# Designing a minibinder for a MobA-like NTP transferase domain

The target is a MobA-like NTP transferase domain-containing protein from Actinomycetes.

Target sequence: MPLPPLDLGAIILAGGTAARMGGVDKASIELHGRTLLTHTLDAVIDAGEVVVLGDWVATDRPVTFTREDPHHGGPVAGLLTGLDAFARSPRLVVVLAVDMPNVSMASLARLRAAVAERDGAVLCDLSGRRQLAMVLRADRLRAVRPAYGEEHGMPLHRLLDGLDLVDVPALGAEARDIDSWADLRDLAGPD

Starting binder: MRSDEELRRRILRTLYAEDDDEEMREVRRRYREFSKVLAVFVNQLISILQSLSGILSSETIKSLIRRLEELYDIIAFAVAQRLLEASR

Predicted complex (target, then binder):
Amino acid sequence: MPLPPLDLGAIILAGGTAARMGGVDKASIELHGRTLLTHTLDAVIDAGEVVVLGDWVATDRPVTFTREDPHHGGPVAGLLTGLDAFARSPRLVVVLAVDMPNVSMASLARLRAAVAERDGAVLCDLSGRRQLAMVLRADRLRAVRPAYGEEHGMPLHRLLDGLDLVDVPALGAEARDIDSWADLRDLAGPD
Amino acid sequence: MRSDEELRRRILRTLYAEDDDEEMREVRRRYREFSKVLAVFVNQLISILQSLSGILSSETIKSLIRRLEELYDIIAFAVAQRLLEASR
């Protein structure tokens, strides 16, 4: 008997290094005693399946770890690899990077509500720049999928241009990311 | 089924909320300690299944991983319910 469709899945792009922090693995950076990956997983607790694009690490819920092939294919290749890794086809998919630890369940609820009849919703910072924090209709994402092999090195905006997206302004520090030791100190607060 | 899954999501949203309820903070801490131990175990089994890609089909591996995730959810849900009931 086929399984019912999955209402919400999550793809977490955990690959990459923080060049301005000595090349460390961003997902393993700790804020308030918990890794950035763990903060991100908390935000997607509603997701029935989670796929993490990155190296295996201990987590506090089951996840599928995978990697785009070939490695370092960029966010589009990672996203599409994650989409293919779900055991159940999601209706909606959350796509998140790990470097915005203030993106929360409430943040994603706003994005989900904003999708309405469109193809998805994307978080935007104060300057209007789109962030790697979005909710997309999986069927629409599949419809704009590039031809085989073209996803490697493709800039994310090229994929998103094919989708009818709502820009959702960030509240408070939602769009604050960690790219430097100063950013980490700022988010951790005073000593 | 679908109502059970929605109830599970509501319970988990309560356990992962970041409000100032001091009483719930301890419940959340205990739940997270438990769920981490269980998740590490389940993720090791998932990793083993993924290493069998040369022997088992991708569809079989996904089916087995799904069953492991369902087992995790059943156990975690039962623990979450007991922790929330004990906090009343």
């Amino acid at each position: 008997m086929p399984l019912p469709p999955l209402d919400l899945g999550a793809i977490i792009l955990a690959g990459g290094t923080a060049a301005r922090m000595g090349g460390v693995d961003k997902a393993s950076i700790e804020l308030h005693g918990r890794t950035l990956l763990t903060h991100t997983l908390d935000a997607v607790i509603d997701a029935g399946e989670v796929v993490v694009l990155g190296d295996w690490v201990a987590t506090d819920r089951p996840v599928t770890f995978t990697r785009e092939d070939p490695h370092h294919g960029g966010p589009v290749a990672g996203l599409l690899t994650g989409l293919d890794a779900f055991a159940r086809s999601p209706r909606l998919v959350v796509v998140l990077a790990v470097d915005m630890p203030n993106v929360s369940m409430a943040s994603l609820a706003r994005l989900r509500a904003a999708v309405a009849e469109r193809d998805g919703a994307v978080l935007c910072d104060l300057s209007g720049r789109r962030q790697l924090a979005m909710v997309l209709r999986a069927d629409r994402l599949r419809a704009v999928r590039p031809a085989y092999g073209e996803e490697h090195g493709m800039p994310l905006h090229r994929l998103l241009d094919g989708l009818d997206l709502v820009d959702v302004p960030a509240l408070g520090a939602e769009a604050r990311d960690i790219d430097s030791w100063a950013d980490l100190r700022d988010l951790a607060g005073p000593d | 089924m679908r109502s059970d899954e929605e109830l599970r999501r509501r319970i988990l949203r309560t356990l992962y909320a970041e409000d100032d309820d001091e009483e719930m903070r301890e419940v959340r801490r205990r739940y997270r300690e438990f769920s981490k131990v269980l998740a590490v175990f389940v993720n090791q089994l998932i990793s083993i299944l993924q290493s069998l890609s040369g022997i088992l089909s991708s569809e079989t591996i996904k089916s087995l991983i799904r069953r492991l995730e369902e087992l995790y959810d059943i156990i975690a849900f039962a623990v979450a319910q007991r922790l929330l009931e004990a906090s009343r």

Every structure and binding outcome here comes from computation, and none from measurement.

## Around the target's Asp60 loop

Problem: What does Tyr72Phe do in the binder's third helix?

Solution: Predicted affinity rises, and Phe72 is kept. Tyrosine hydrogen-bonds to the target's Asp60 backbone and packs on Pro62; phenylalanine gives up the bond and packs on both Arg61 and Pro62. Packing seems to matter more here than the hydroxyl.

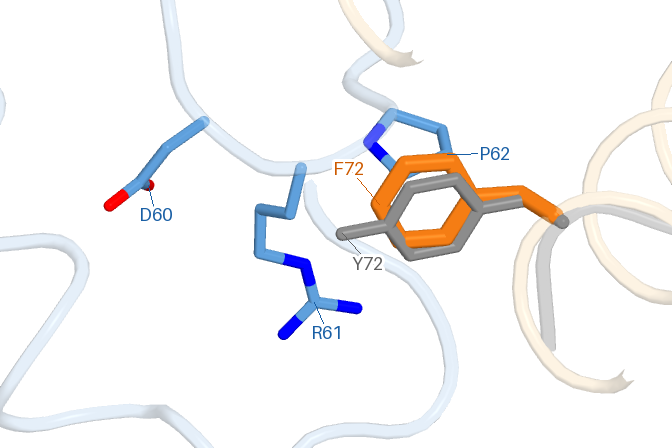
Tyr72Phe near Asp60, Arg61 and Pro62, with the old side chain gray, the new one orange and target residues blue. Here and below, any dashes link polar atoms that lie close in one sampled model; the text counts only contacts that most of the models share.

Problem: How does Ser35Val fare in the second helix?

Solution: It brings a large predicted loss. Serine hydrogen-bonds to the target's Asp60 backbone, which valine's side chain cannot do, and the candidate has no reliable placement.

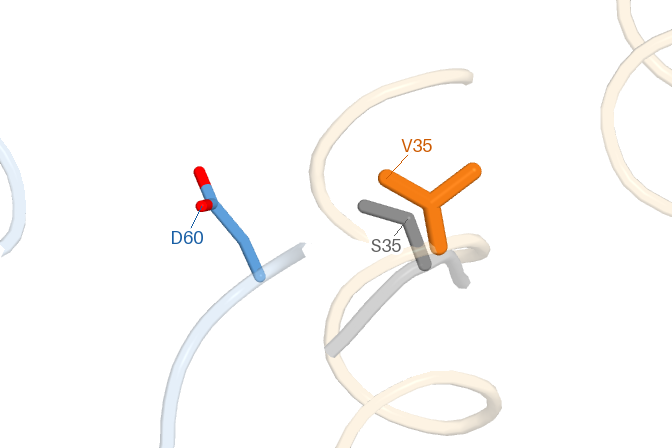
Ser35Val beside the target's Asp60.

Problem: What about Ala39Leu, one turn along?

Solution: Predicted affinity falls sharply. Alanine nestles against the target's Asp60 and Arg61, whereas with leucine the binding arrangement becomes uncertain. There is probably too little room.

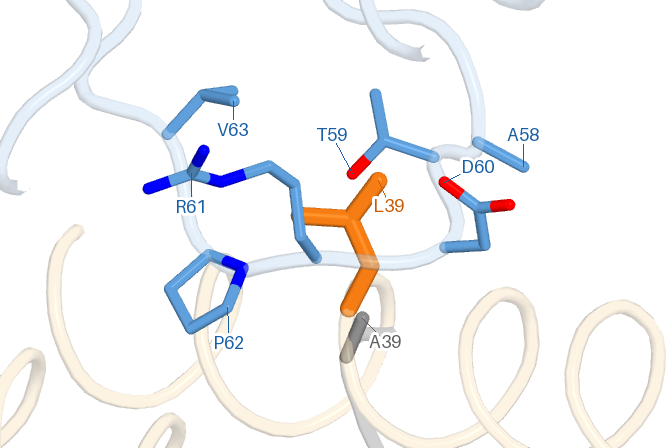
Ala39Leu, overlaid on the earlier design's pose, near target residues Ala58 to Val63.

Problem: What follows from Tyr16Glu in the first helix?

Solution: Predicted affinity decreases. Tyrosine lies against the target's Asp42 and Ile45 and hydrogen-bonds to Asp60. Glutamate only grazes Ile45, and its charge likely suits this acidic neighborhood poorly.

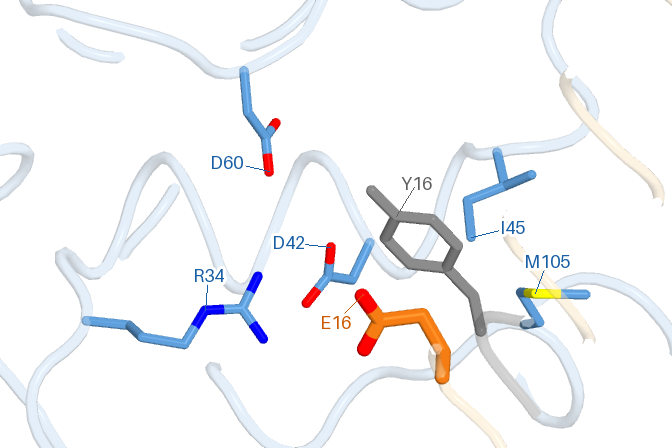
Tyr16Glu near the target's Asp42, Ile45 and Asp60.

Problem: How does the second helix respond to Asn43His?

Solution: The substitution is computed to be strongly unfavorable. Asparagine hydrogen-bonds to the target's Thr59 and Val63 backbone. Histidine yields no dependable complex, perhaps because its ring cannot reproduce the amide's geometry.

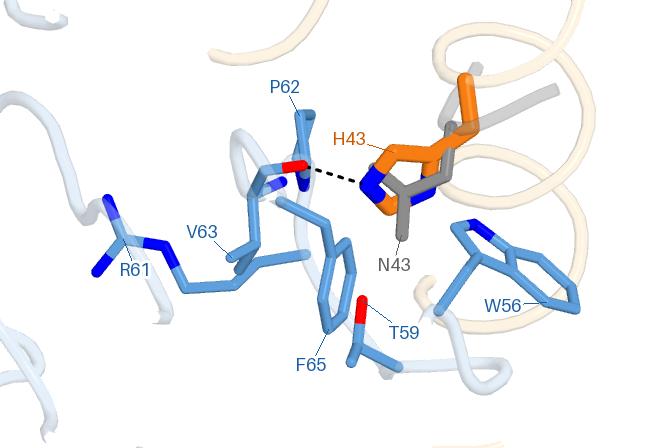
Asn43His near the target's Trp56, Thr59 and Val63.

## Along the binder's three helices

Problem: What happens with Phe41Arg, also in the second helix?

Solution: There is a predicted gain, and Arg41 joins the best design so far. Neither side chain touches the target consistently, so contacts do not explain it.

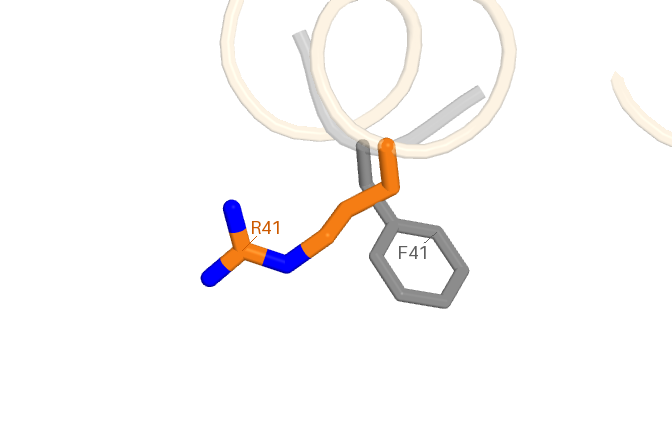
Phe41Arg, with no target residue close enough to draw.

Problem: What is the effect of Lys62Leu in the third helix?

Solution: Predicted affinity drops steeply. Lysine hydrogen-bonds to the target's Asp84 backbone and rests against Phe86 and Ala87. Leucine leaves the binder without a convincing position, suggesting that the long chain and its amino tip act as an anchor.

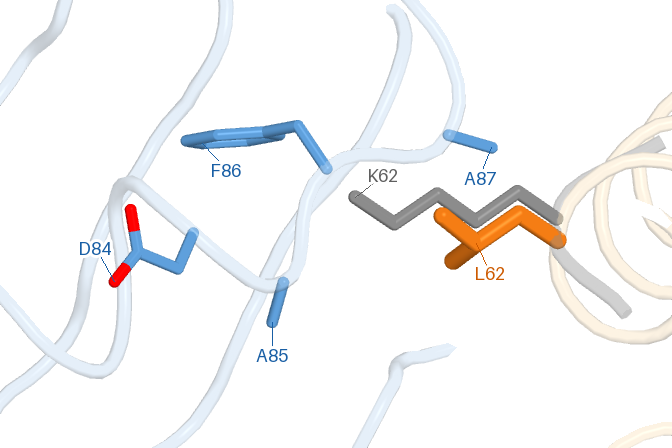
Lys62Leu beside target residues Asp84 to Ala87.

Problem: Back in the second helix, what does Asn43Leu give?

Solution: It gives a large predicted loss. Asparagine packs on the target's Pro62 while bonding to Thr59 and Val63. Leucine is similar in size but cannot make those hydrogen bonds, and no trustworthy complex emerges.

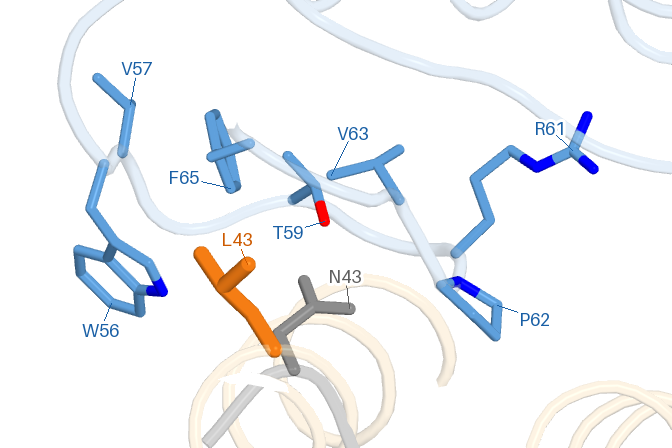
Asn43Leu, overlaid on the earlier design's pose, near the target's Thr59, Pro62 and Val63.

Problem: How does Leu7Glu fare in the first helix?

Solution: It is computed to be favorable, and Glu7 is carried forward. Neither residue has a lasting target contact. The binder's neighboring Arg8 no longer sits near the target's Arg61, which may ease repulsion, though the link is uncertain.

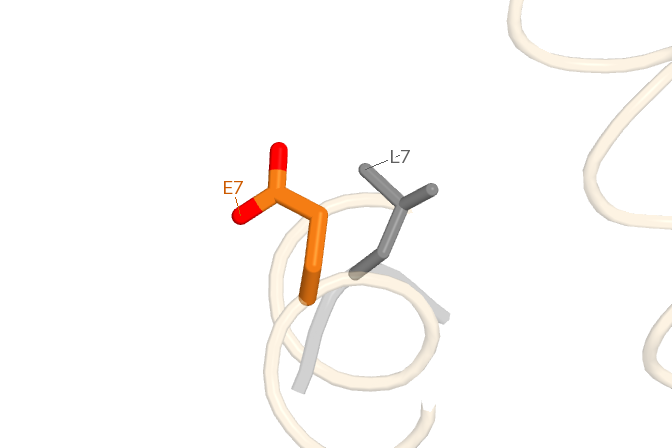
Leu7Glu, with no target residue within drawing range.

Problem: What comes of Ala17Trp, in the loop after that helix?

Solution: Predicted affinity decreases greatly. Alanine just brushes the target's Met105, while tryptophan packs on Met105 and Ala106. Added contact does not explain a loss, but the binder's Arg9 also comes near the target's Arg61, a possible source of repulsion.

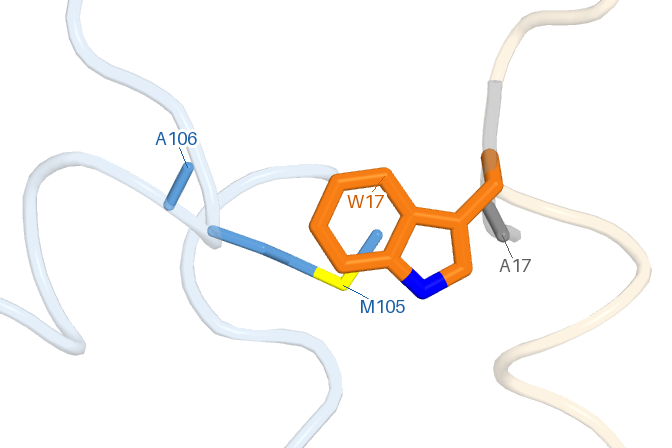
Ala17Trp beside the target's Met105 and Ala106.

## The target's acidic residues and their neighbors

Problem: With Arg41 and Glu7 in place, what does Phe72Tyr do?

Solution: The reversal produces a large predicted loss. Tyrosine regains the hydrogen bond to the target's Asp60 backbone and keeps Pro62, but loses the packing on Arg61. The binder's Val40 also loses contact with the target's Trp56. Both comparisons at position 72 thus favor the ring without a hydroxyl.

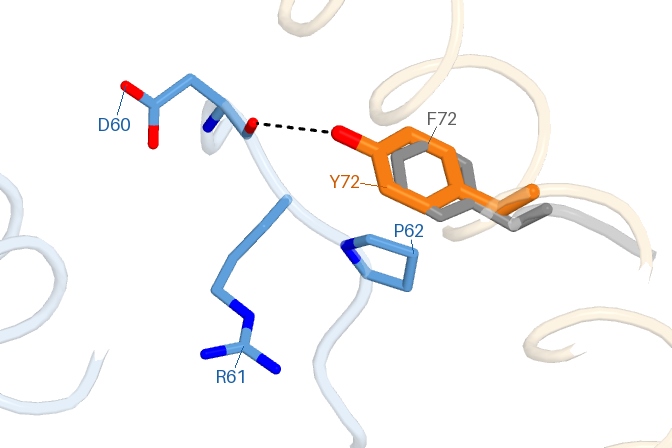
Phe72Tyr near the target's Asp60, Arg61 and Pro62.

Problem: What does reversing a charge with Arg32Glu do in the second helix?

Solution: Predicted affinity falls a long way. Arginine forms salt bridges with the target's Asp42 and Asp60, despite lying near Arg34. Glutamate pairs with Arg34 but faces both aspartates, apparently a poor trade. The binder's Arg9 again approaches the target's Arg61.

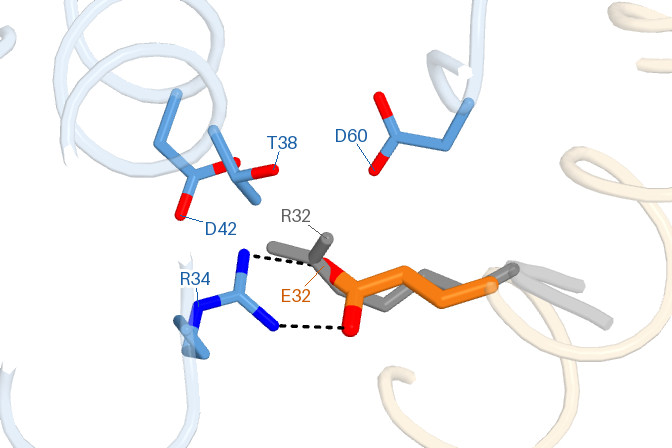
Arg32Glu among the target's Arg34, Asp42 and Asp60.

Problem: How does the third helix respond to Glu69Ile?

Solution: Predicted affinity increases greatly, and this candidate becomes the best design so far. Glutamate packs on the target's Pro62 but sits near the like-charged Glu49. Isoleucine gives up Pro62 and packs on Glu49 itself, plausibly replacing repulsion with a useful contact.

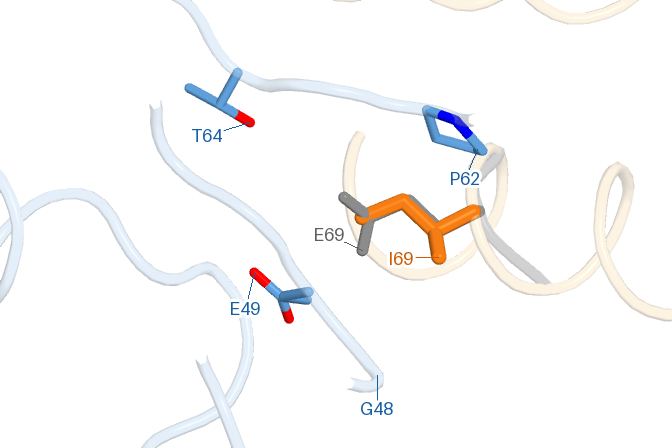
Glu69Ile near the target's Glu49, Pro62 and Thr64.

Problem: With Ile69 present, how does Asn43Ile fare?

Solution: The result is a predicted loss. Isoleucine packs on the target's Pro62 and Phe65, but asparagine's bonds to Thr59 and Val63 vanish, along with its packing on Trp56 and Val63. The binder's Val40 also leaves the target's Trp56 and Ala58, and its Gln50 loses a hydrogen bond to the Phe65 backbone. Asn43 may help seat the surrounding helix.

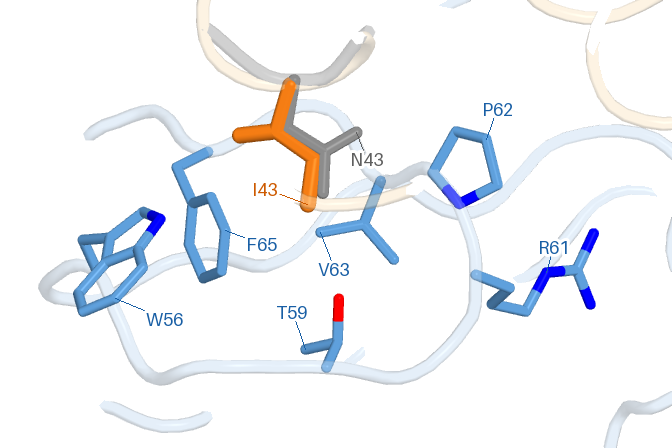
Asn43Ile near the target's Thr59, Pro62, Val63 and Phe65.

## The binder's N-terminal region and central helix

Problem: What does Arg2Asp do near the start of the chain?

Solution: Predicted affinity is essentially unchanged, and Arg2 stays. Neither residue engages the target steadily, and new packing between the binder's Met1 and the target's Asp7 brings no evident benefit.

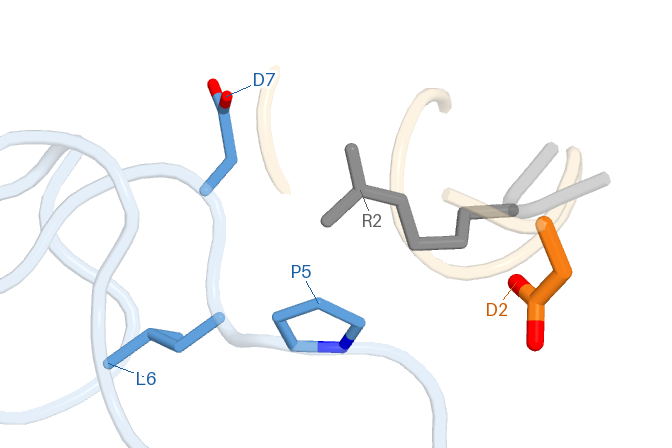
Arg2Asp near the target's Pro5, Leu6 and Asp7.

Problem: What is the outcome of Tyr16Asp in the first helix?

Solution: It is computed to be unfavorable. Aspartate still packs on the target's Ile45, but loses tyrosine's bond to Asp60 and puts a negative charge beside Asp42. The binder's Val40 also loses contact with the target's Ala58. As with glutamate, an acid seems a poor replacement for the ring.

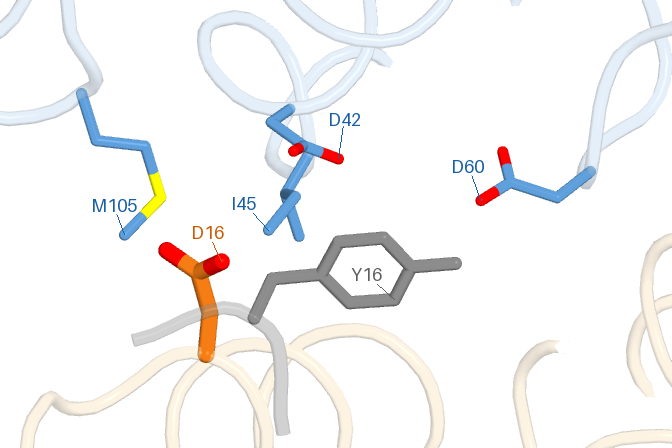
Tyr16Asp near the target's Asp42, Ile45 and Asp60.

Problem: What happens with Asn43Arg in the second helix?

Solution: Predicted affinity falls sharply. Asparagine fits against the target's Trp56, Pro62 and Val63 while bonding to Thr59 and the Val63 backbone; with arginine, the binder cannot be placed with confidence. All the replacements tried suggest that this site needs both compact shape and hydrogen bonding.

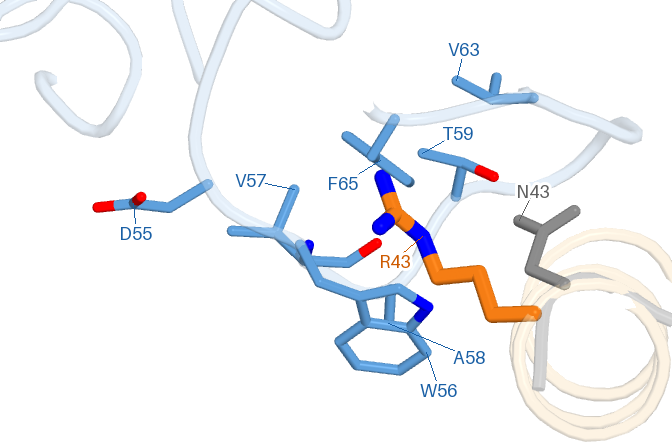
Asn43Arg, overlaid on the earlier design's pose, near the target's Trp56, Thr59 and Val63.

Problem: What does Glu5Asp change in the first helix?

Solution: Predicted affinity holds about level, and Glu5 remains. In this comparison neither acid keeps a regular contact with the target, so side-chain length probably matters little.

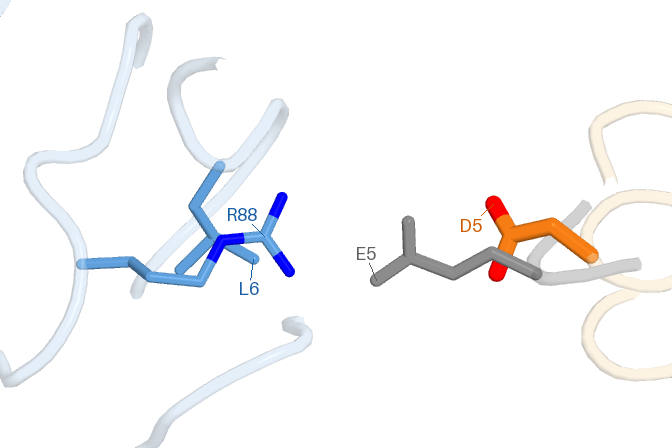
Glu5Asp near the target's Leu6 and Arg88.

## The whole interface

The best design overall carries Tyr72Phe, Phe41Arg, Leu7Glu and Glu69Ile. Its modelled interface is confident, and it shows a large predicted gain over the starting binder.

Final binder: MRSDEEERRRILRTLYAEDDDEEMREVRRRYREFSKVLAVRVNQLISILQSLSGILSSETIKSLIRRLIELFDIIAFAVAQRLLEASR

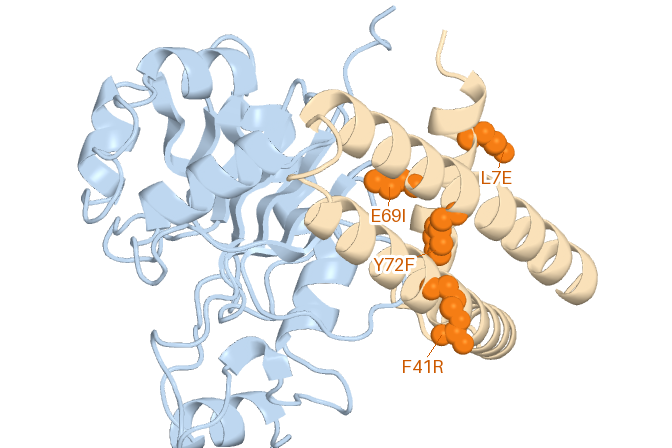
The final complex, with the target pale blue, the binder pale orange and side chains that differ from the start as orange spheres.

The predictions favor a close fit along the target's Trp56 to Val63 loop. The binder's Asn43 supplies a compact amide for Thr59 and Val63, Ser35 a hydroxyl for the Asp60 backbone, Ala39 a small side chain, and Phe72 a nonpolar ring against Arg61 and Pro62.

Around that loop, they favor the binder's positive Arg32 between the target's Asp42 and Asp60, aromatic Tyr16 against Asp42 and Ile45, Lys62 reaching the Asp84 backbone, and nonpolar Ile69 beside Glu49. Away from direct contact, Arg41 and Glu7 are preferred to the original hydrophobic residues, for reasons that remain unclear.

The predictions argue against acids at binder positions 16, 32 and 69, added bulk at 17 and 39, and a hydroxyl on the ring at 72. They also disfavor giving up the hydrogen bonds made by Ser35, Asn43 and Lys62.